# Reading a nanobody's grip on a DUF1795 protein, one mutation at a time

What does a binder face here? The target is a DUF1795 domain-containing protein from Flavobacterium, and the nanobody covers a broad face of it. The middle is greasy: strands lined with alanine, valine, isoleucine and methionine. Charged residues, most of them acidic, stand around it. Every structure and every verdict below is inferred from computed models; nothing was measured.

Target sequence: MKNLLTKKLFYFLALFVVSFTAVAQDDEDVVEMAPDVVIDMDFNKSIYPESEGNAYFSNQPKAALIGMIIPKKYSELIAEMKKETPEGIKNLKTGEFDNAGKKVFYYTGNVTVENNVEIFMEVLVKHSNENECIVITSMYEPSVKEKFGKEAKRAIISAKVNE

Starting nanobody: QVQLQESGGGLVQAGGSLRLSCAASGTSFSNALMGWYRQAPGKEREFVAAILLSFFEFYADSVKGRFTISRDNAKNTVYLQMNSLKPEDTAVYYCAVTRRIYLGIGAPDYWGQGTQVTVSS

Computed backbone of the complex, before any changes:
Amino acid sequence: MKNLLTKKLFYFLALFVVSFTAVAQDDEDVVEMAPDVVIDMDFNKSIYPESEGNAYFSNQPKAALIGMIIPKKYSELIAEMKKETPEGIKNLKTGEFDNAGKKVFYYTGNVTVENNVEIFMEVLVKHSNENECIVITSMYEPSVKEKFGKEAKRAIISAKVNE
Amino acid sequence: QVQLQESGGGLVQAGGSLRLSCAASGTSFSNALMGWYRQAPGKEREFVAAILLSFFEFYADSVKGRFTISRDNAKNTVYLQMNSLKPEDTAVYYCAVTRRIYLGIGAPDYWGQGTQVTVSS
């Protein structure tokens, strides 16, 4: 009885999760798509042959640096990052530093996509205005850290949205 | 409201090909990771392929060299070209989107309803 009920609840939850995943993932205000607003950033763009909007990437070796504007206060976004994730991040390191009177929060760690691809992630956040943050997400194969590993900090330090 | 609509599934003989499509609507996905997962009966959902932006591609070992992911940003659509299909590829294929890539890339935010792919031996 209990195992059968649990199994039926699991199937109901699996179907319910598929439906709720479509609806619950419309959680408004937690995440916005990056706007079409240009983020000015100073970093070595030449190591990223391709670009699209505020994103810069290399396919060989695999590396990306992506700028986003997130419509949340700094304190709220940092609290979210500390609570929800980083999920599946190994060797997680977090920290904060000051640059020109502005705090920059960061985390780094390794993400494994299905045992086939290991990606090193660096995420840096700074205040843009009272209700917005600039977020830099850098990703690259761990073996190329010497080539790509300094660009996220350079990008976030210089990042600004022109009015 | 975000919506993901898969299409292109069906029945195919081993060695054949199918092309899956997933149209995303409701907001811009230009910085999103878009991809495909699959679930065979009685098994856990597993990663198949993903693409970030126009060409930052990831593949599970089991499909590498046989499947190709691509996307059309103007149509907010991701494609999965599946060649050299095997009976082991039989599954429901789900479109998945991760918008909050800054929280990690291993946990999709949105899922489609799924499309059945059946590969006969």

Numbering runs straight along each chain, not by an antibody scheme. On the target, Ile66, Met68, Val111, Ile119 and Met139 belong to the greasy middle, while Glu80, Glu84 and Lys62 supply charge. The nanobody meets them mostly with CDR2 and CDR3. In each trial, the mutations are made in the parent sequence, meaning the best design so far.

## 1. Phe29 to Glu, with Leu103 to Gly

What happens when two greasy side chains go at once? Phe29, in CDR1, has no steady contact with the target. Leu103, in CDR3, rests against target Met81. The double mutant is far less likely to bind, by the model, so the parent sequence stays. Neither new residue is placed confidently, so new contacts cannot be read. Glycine has no side chain to replace leucine's, which may contribute, but the trial cannot separate the two changes.

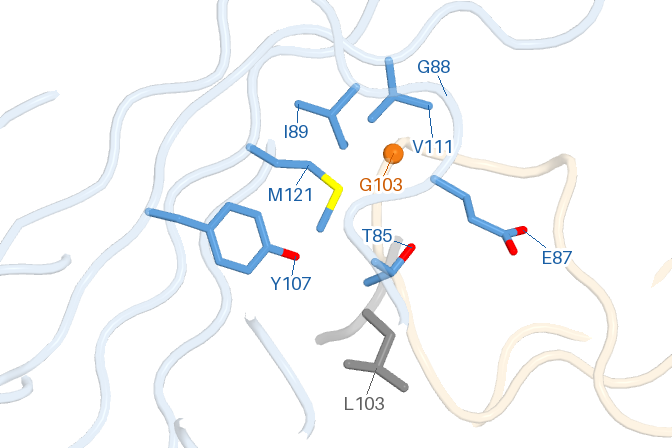
Leu103 to Gly, with the variant laid onto the earlier design's pose: old side chain gray, new residue orange, and target residues, including Tyr107 and Val111, blue. In every panel, a dashed line is a polar contact in that particular model; a bond that most other predictions lack is treated as absent in the text.

## 2. Phe56 to Trp, with Leu103 to Phe

Does more aromatic surface help? Phe56, in CDR2, lies against target Lys62, Ala63, Ala64 and Met139; Leu103 again touches Met81. This pair is predicted to bind worse, and the parent sequence is kept. Yet Trp56 holds all its old neighbours, adds Ile119, and its side chain hydrogen-bonds to the backbone of target Ser58. Phe103 touches Glu80 as well as Met81. Meanwhile, the binder's Tyr102 loses Leu77 and Val135. Perhaps the added bulk disturbs its surroundings, though which mutation matters is unknown.

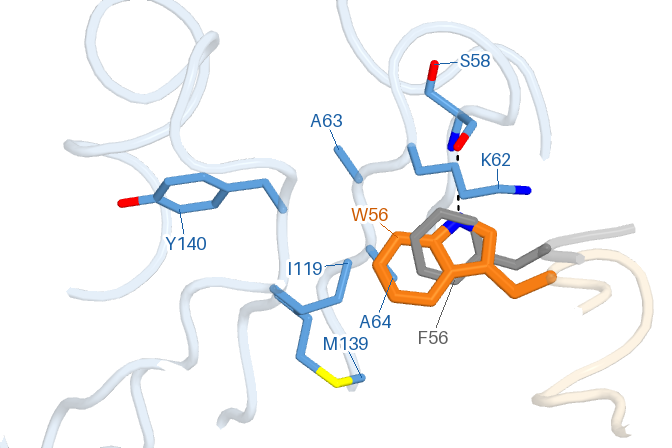
Phe56 to Trp, near target Lys62, Ala63, Ala64 and Met139.

## 3. Ser30 to Arg, with Arg99 to Pro

What if an arginine appears in CDR1 while another leaves CDR3? Ser30 only grazes target Met33, and Arg99 sits against Val31 and Met33. With both mutations, the nanobody is more likely to bind, by the model, and becomes the new parent sequence. The whole pose shifts. Arg30 makes only slight contact with target Pro35 and Asp36, and Pro99 now rests on Val30. Asn31 gives up Ile66, and Phe56 gives up Met139. These contacts do not explain the gain, nor can it be assigned to either mutation.

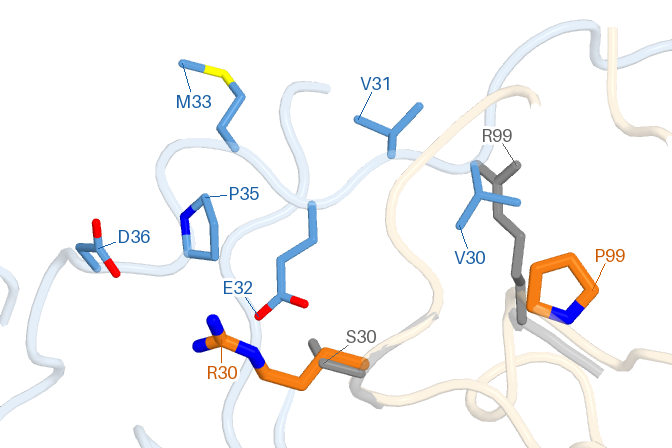
Ser30 to Arg and Arg99 to Pro, near target Val30, Val31, Pro35 and Asp36.

## 4. Glu57 to Asp, with Ala107 to Lys

Can a shorter acid do what a longer one does not? In the parent sequence, CDR2's Glu57 scarcely meets target Lys62, and CDR3's Ala107 has no steady contact. The double mutant is predicted to bind better, and it is carried forward. Asp57 forms a salt bridge with Lys62, plus a hydrogen bond from its own backbone to that residue. Lys107 still touches nothing steadily. The attraction of opposite charges at Lys62 is a plausible reason, but the pair was never split.

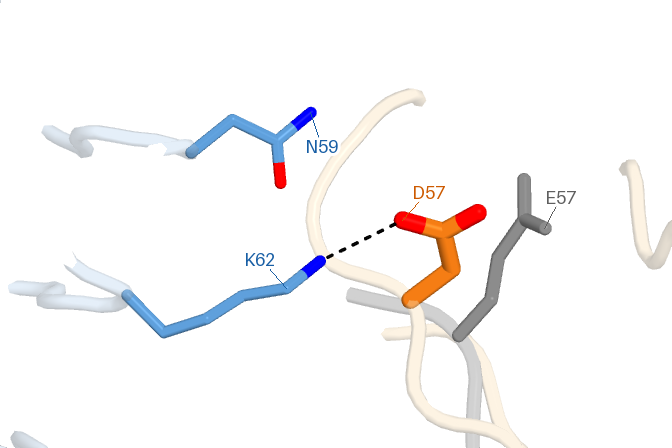
Glu57 to Asp, beside target Asn59 and Lys62.

## 5. Phe56 to Leu

Does position 56 need an aromatic ring? Phe56 now covers target Lys62, Ala63 and Ala64. Replacing it with leucine leaves predicted binding about level, so the parent sequence stands. Leu56 keeps Lys62, picks up Asn59 and lets go of both alanines. Elsewhere, Arg100 loses its salt bridge with Glu84, while Asp57 gains a hydrogen bond to Asn59. Leucine is smaller but still greasy, which may be why so little changes.

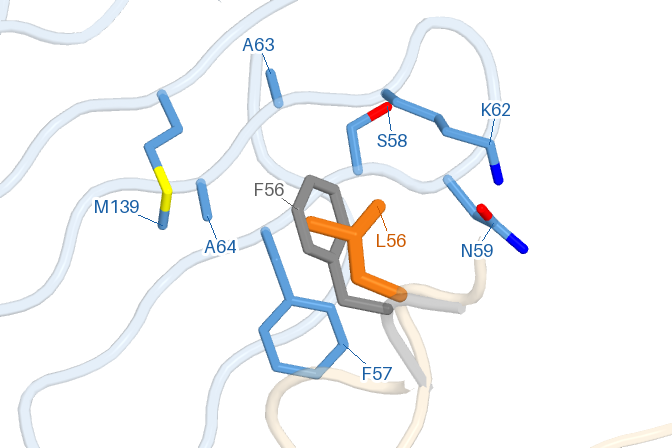
Phe56 to Leu, near target Asn59, Lys62, Ala63 and Ala64.

## 6. Leu103 to Arg

With acids close by, is a positive charge welcome at 103? Leu103 rests on target Glu80 and Met81. The arginine variant is about as likely to bind as before, by the model, and the parent sequence does not change. Arg103 forms salt bridges with both Glu80 and Glu84, but the binder's Arg100 loses its own bridge to Glu84. One arginine may simply be taking over part of another's work.

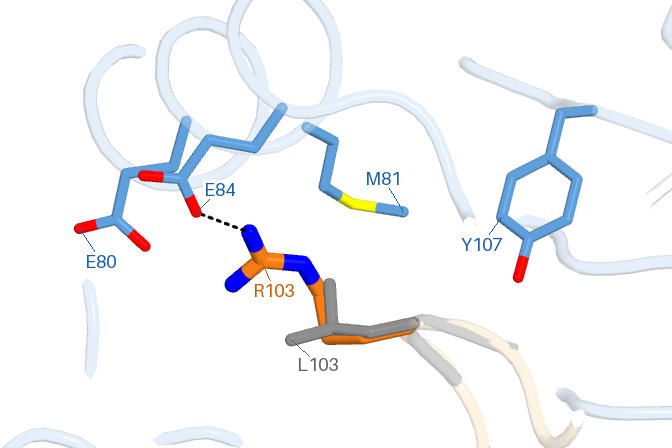
Leu103 to Arg, near target Glu80, Met81 and Glu84.

## 7. Ile101 to Lys

What does a charge do nearer the greasy middle? Ile101, in CDR3, sits against target Met68 and Thr137. Changed to lysine, the nanobody is predicted to bind far worse, and the parent sequence remains. Lys101 finds no steady partner, and the pose moves. Asn31 loses Met68, Phe47 loses Val113 and Leu52 loses Ile66. This was the only mutation, so the drop belongs to it; a likely reason is that a charged chain is a poor substitute for a greasy one beside methionine.

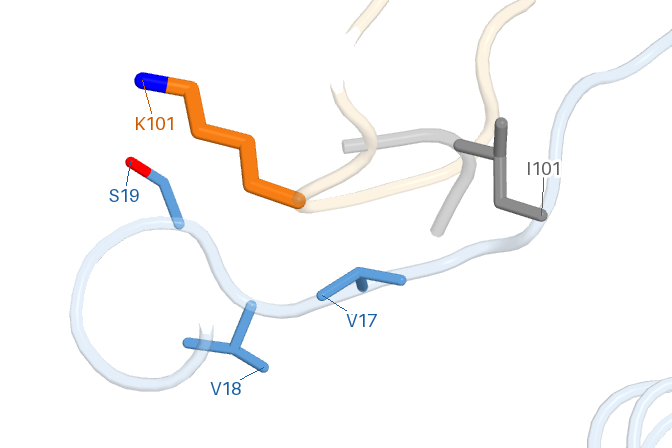
Ile101 to Lys, with the old binder laid onto the new pose, near target Val17, Val18 and Ser19.

## 8. Phe55 to Ser

Is every phenylalanine in CDR2 earning its place? Phe55 lies against target Phe57, and its backbone hydrogen-bonds to Asn59. With serine there, binding is predicted to be better, and this single mutant becomes the parent sequence. Ser55 keeps the backbone bond but not the contact with Phe57. Nearby, Leu52 and Phe56 both reach Met139, and Phe56 also meets Ser58. A smaller side chain may leave its neighbours room to settle.

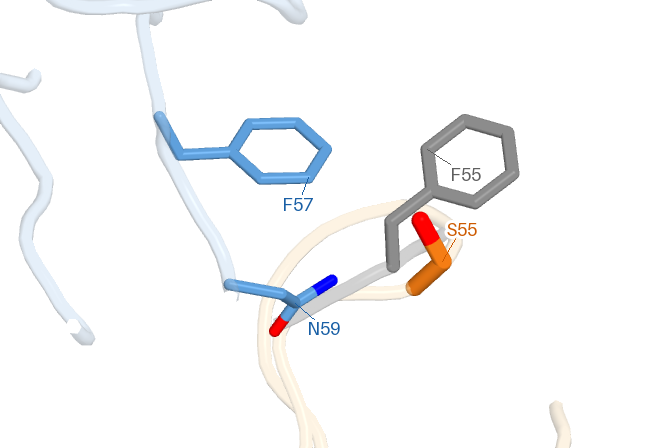
Phe55 to Ser, beside target Phe57 and Asn59.

## 9. Arg100 to Tyr, with Gly104 to Pro

Can CDR3 trade a charge for a ring, and a flexible residue for a stiff one? Arg100 holds target Glu80 by a salt bridge; Gly104's backbone hydrogen-bonds to Tyr107. The double mutant is less likely to bind, by the model, leaving the parent sequence in place. Tyr100 turns to Val30 and Val31, while Pro104 leans on Pro86 and Tyr107 without the backbone bond. The pose shifts too. Proline's rigidity may be to blame, but the pair leaves that open.

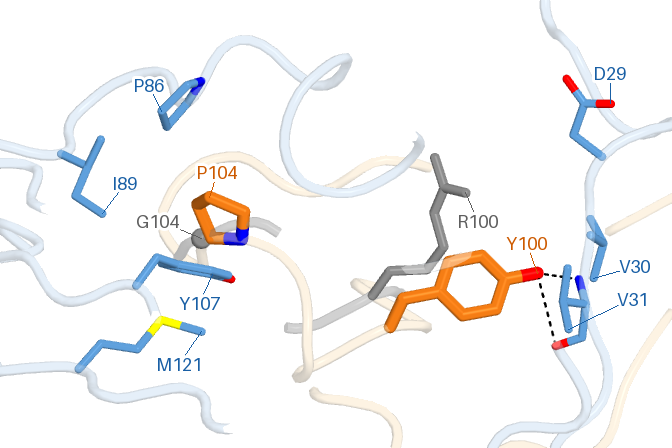
Arg100 to Tyr and Gly104 to Pro, near target Val30, Val31, Pro86 and Tyr107.

## 10. Asp57 to Tyr, with Arg100 to Tyr

What if two salt bridges are given up together? Asp57 pairs with target Lys62, and Arg100 with Glu80. With tyrosine at both positions, no clear change in binding is predicted, and the parent sequence carries on. Tyr57 contacts Asn59, with backbone hydrogen bonds to Asn59 and Lys62. Tyr100's side chain hydrogen-bonds to the backbone of Glu28 and Asp29 and also rests on Val30. Tyrosine can both pack and hydrogen-bond, which may make up for the lost charges.

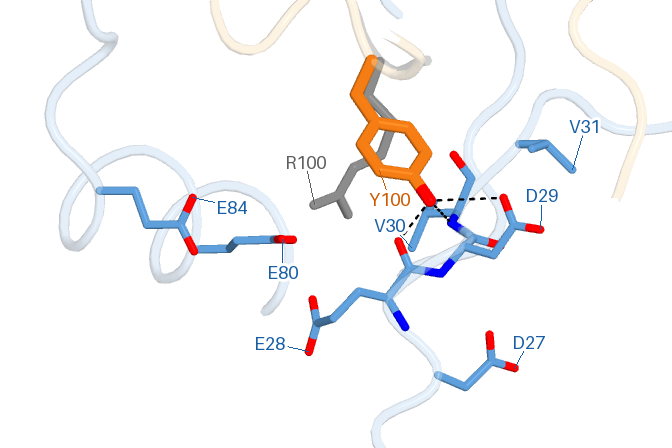
Arg100 to Tyr, near target Glu28, Asp29, Val30 and Glu80.

## 11. Ile105 to Phe

Is there room for a ring at 105? CDR3's Ile105 sits against target Val111 and Met121. The phenylalanine version comes out roughly equal in predicted binding, so it is not carried forward. Phe105 keeps both neighbours and adds Met139. One greasy side chain replaces another, which fits the small effect.

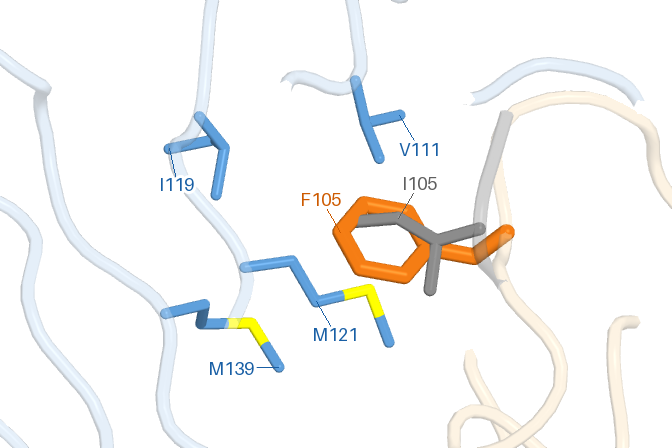
Ile105 to Phe, near target Val111, Met121 and Met139.

## 12. Gly26 to Glu, with Phe58 to Asp

How does an acid fare where CDR2 meets valine and isoleucine? Phe58 touches target Lys62, Val117 and Ile119; Gly26, in CDR1, has no steady contact. Together the mutations are predicted to bind worse, and the parent sequence holds. Asp58 keeps only Lys62, and Glu26 touches nothing steadily. Losing greasy contact at 58 is a reasonable suspect, though Glu26 cannot be cleared.

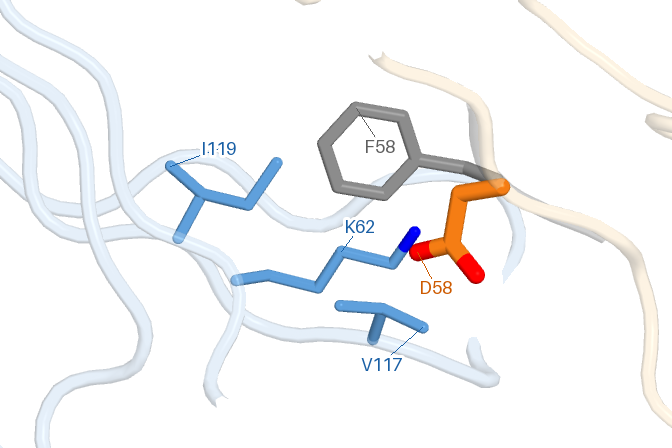
Phe58 to Asp, near target Lys62, Val117 and Ile119.

## 13. Ser55 to Asn, with Leu103 to Trp

Do more contacts mean a better binder? Ser55 offers target Asn59 a backbone hydrogen bond, and Leu103 rests on Met81. The double mutant is less likely to bind, by the model, and the parent sequence is retained. Asn55 keeps that bond, adds one to Glu50 and touches Phe57. Trp103 spreads over Met81, Glu84 and Pro86, with hydrogen bonds to the backbone of Glu84 and, from its own backbone, to Tyr107. The contacts do not explain the decline.

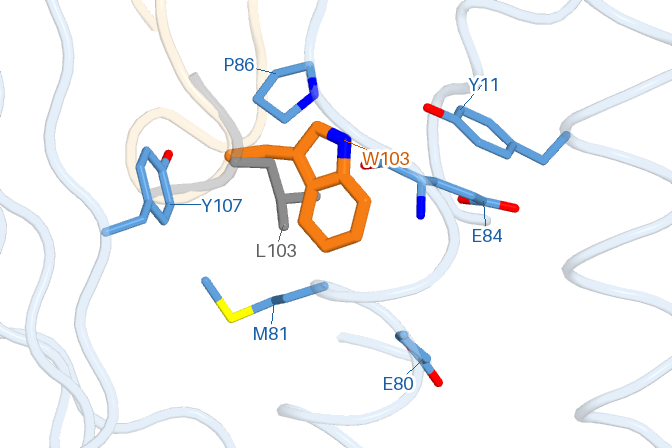
Leu103 to Trp, near target Met81, Glu84, Pro86 and Tyr107.

## 14. Ser55 to Gly, with Ile105 to Met

Could position 55 do without a side chain altogether? Ser55 still has its backbone bond to target Asn59, and Ile105 still meets Val111 and Met121. This pair is predicted to bind worse, so the parent sequence survives. Gly55's backbone bonds to Lys62 instead, and Met105 swaps Met121 for Met139. Next door, Ser54 loses its hydrogen bonds to Glu52. Glycine's extra flexibility may loosen this stretch, but Met105 could share the blame.

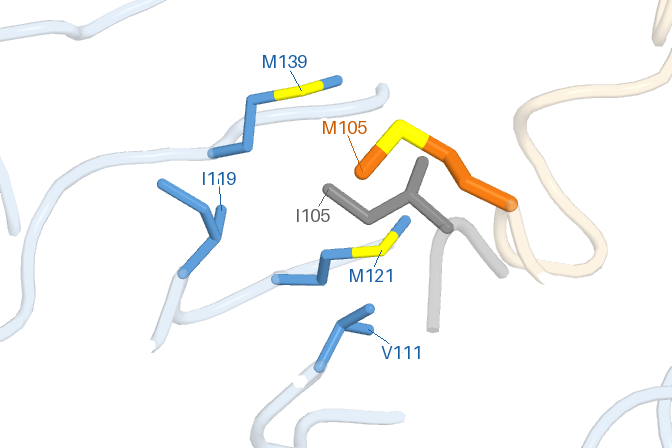
Ile105 to Met, near target Val111, Met121 and Met139.

## 15. Leu52 to Thr, with Asp57 to Gly

What remains of CDR2 without a greasy anchor and an acid? Leu52 rests on target Ile66 and Met139, while Asp57 holds Lys62. Without them, the nanobody is far less likely to bind, by the model, and the parent sequence is unchanged. Neither Thr52 nor Gly57 has a steady contact, and the pose shifts. Loss of greasy surface and of charge may both count; their shares are unknown.

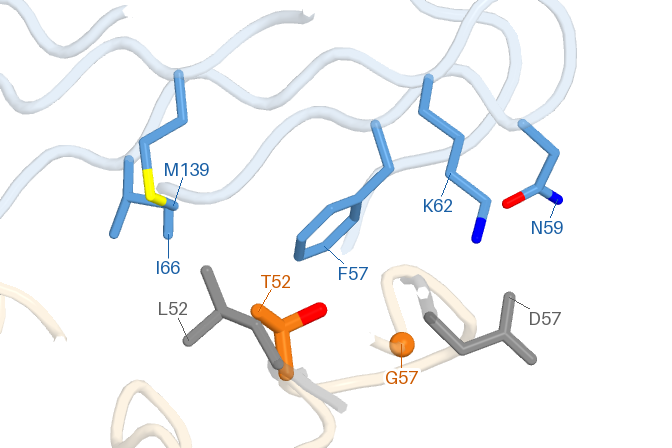
Leu52 to Thr and Asp57 to Gly, near target Lys62, Ile66 and Met139.

## The best design and what this target wants

The best design overall is the parent sequence left standing after the last trial. It carries Ser30 to Arg, Arg99 to Pro, Glu57 to Asp, Ala107 to Lys and Phe55 to Ser, and is predicted to bind far better than the starting nanobody.

Final nanobody: QVQLQESGGGLVQAGGSLRLSCAASGTSFRNALMGWYRQAPGKEREFVAAILLSSFDFYADSVKGRFTISRDNAKNTVYLQMNSLKPEDTAVYYCAVTPRIYLGIGKPDYWGQGTQVTVSS

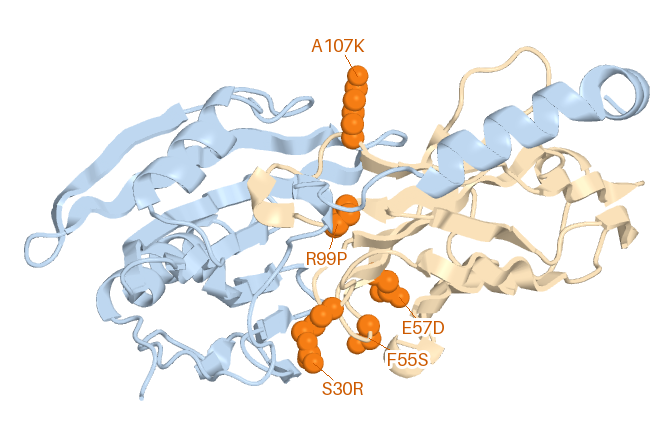
The whole final complex, with the target pale blue, the binder pale orange, and the side chains that differ from the start as orange spheres.

So what do the predictions favor? First, greasy side chains over the target's greasy middle. Position 101 gives the clearest evidence: lysine alone costs a great deal. Leucine at 52 and phenylalanine at 58 look valuable too, though their replacements were tested only in pairs. Position 56 accepts phenylalanine or leucine, and 105 accepts isoleucine or phenylalanine.

Second, charge where it has a partner. Aspartate at 57 suits target Lys62, but tyrosine there, paired with Tyr100, did about as well, so the salt bridge looks helpful rather than essential. Near target Glu80 and Glu84, position 103 takes leucine or arginine equally.

Third, restraint at 55, where serine is favored over phenylalanine. Asparagine and glycine did worse, but each came with a second mutation. The predictions advise against charge at 101 and urge caution with proline at 104, an acid at 58, and glycine or a bulky ring at 103. They also warn against counting contacts: several variants touched more of the target and were still predicted to bind worse.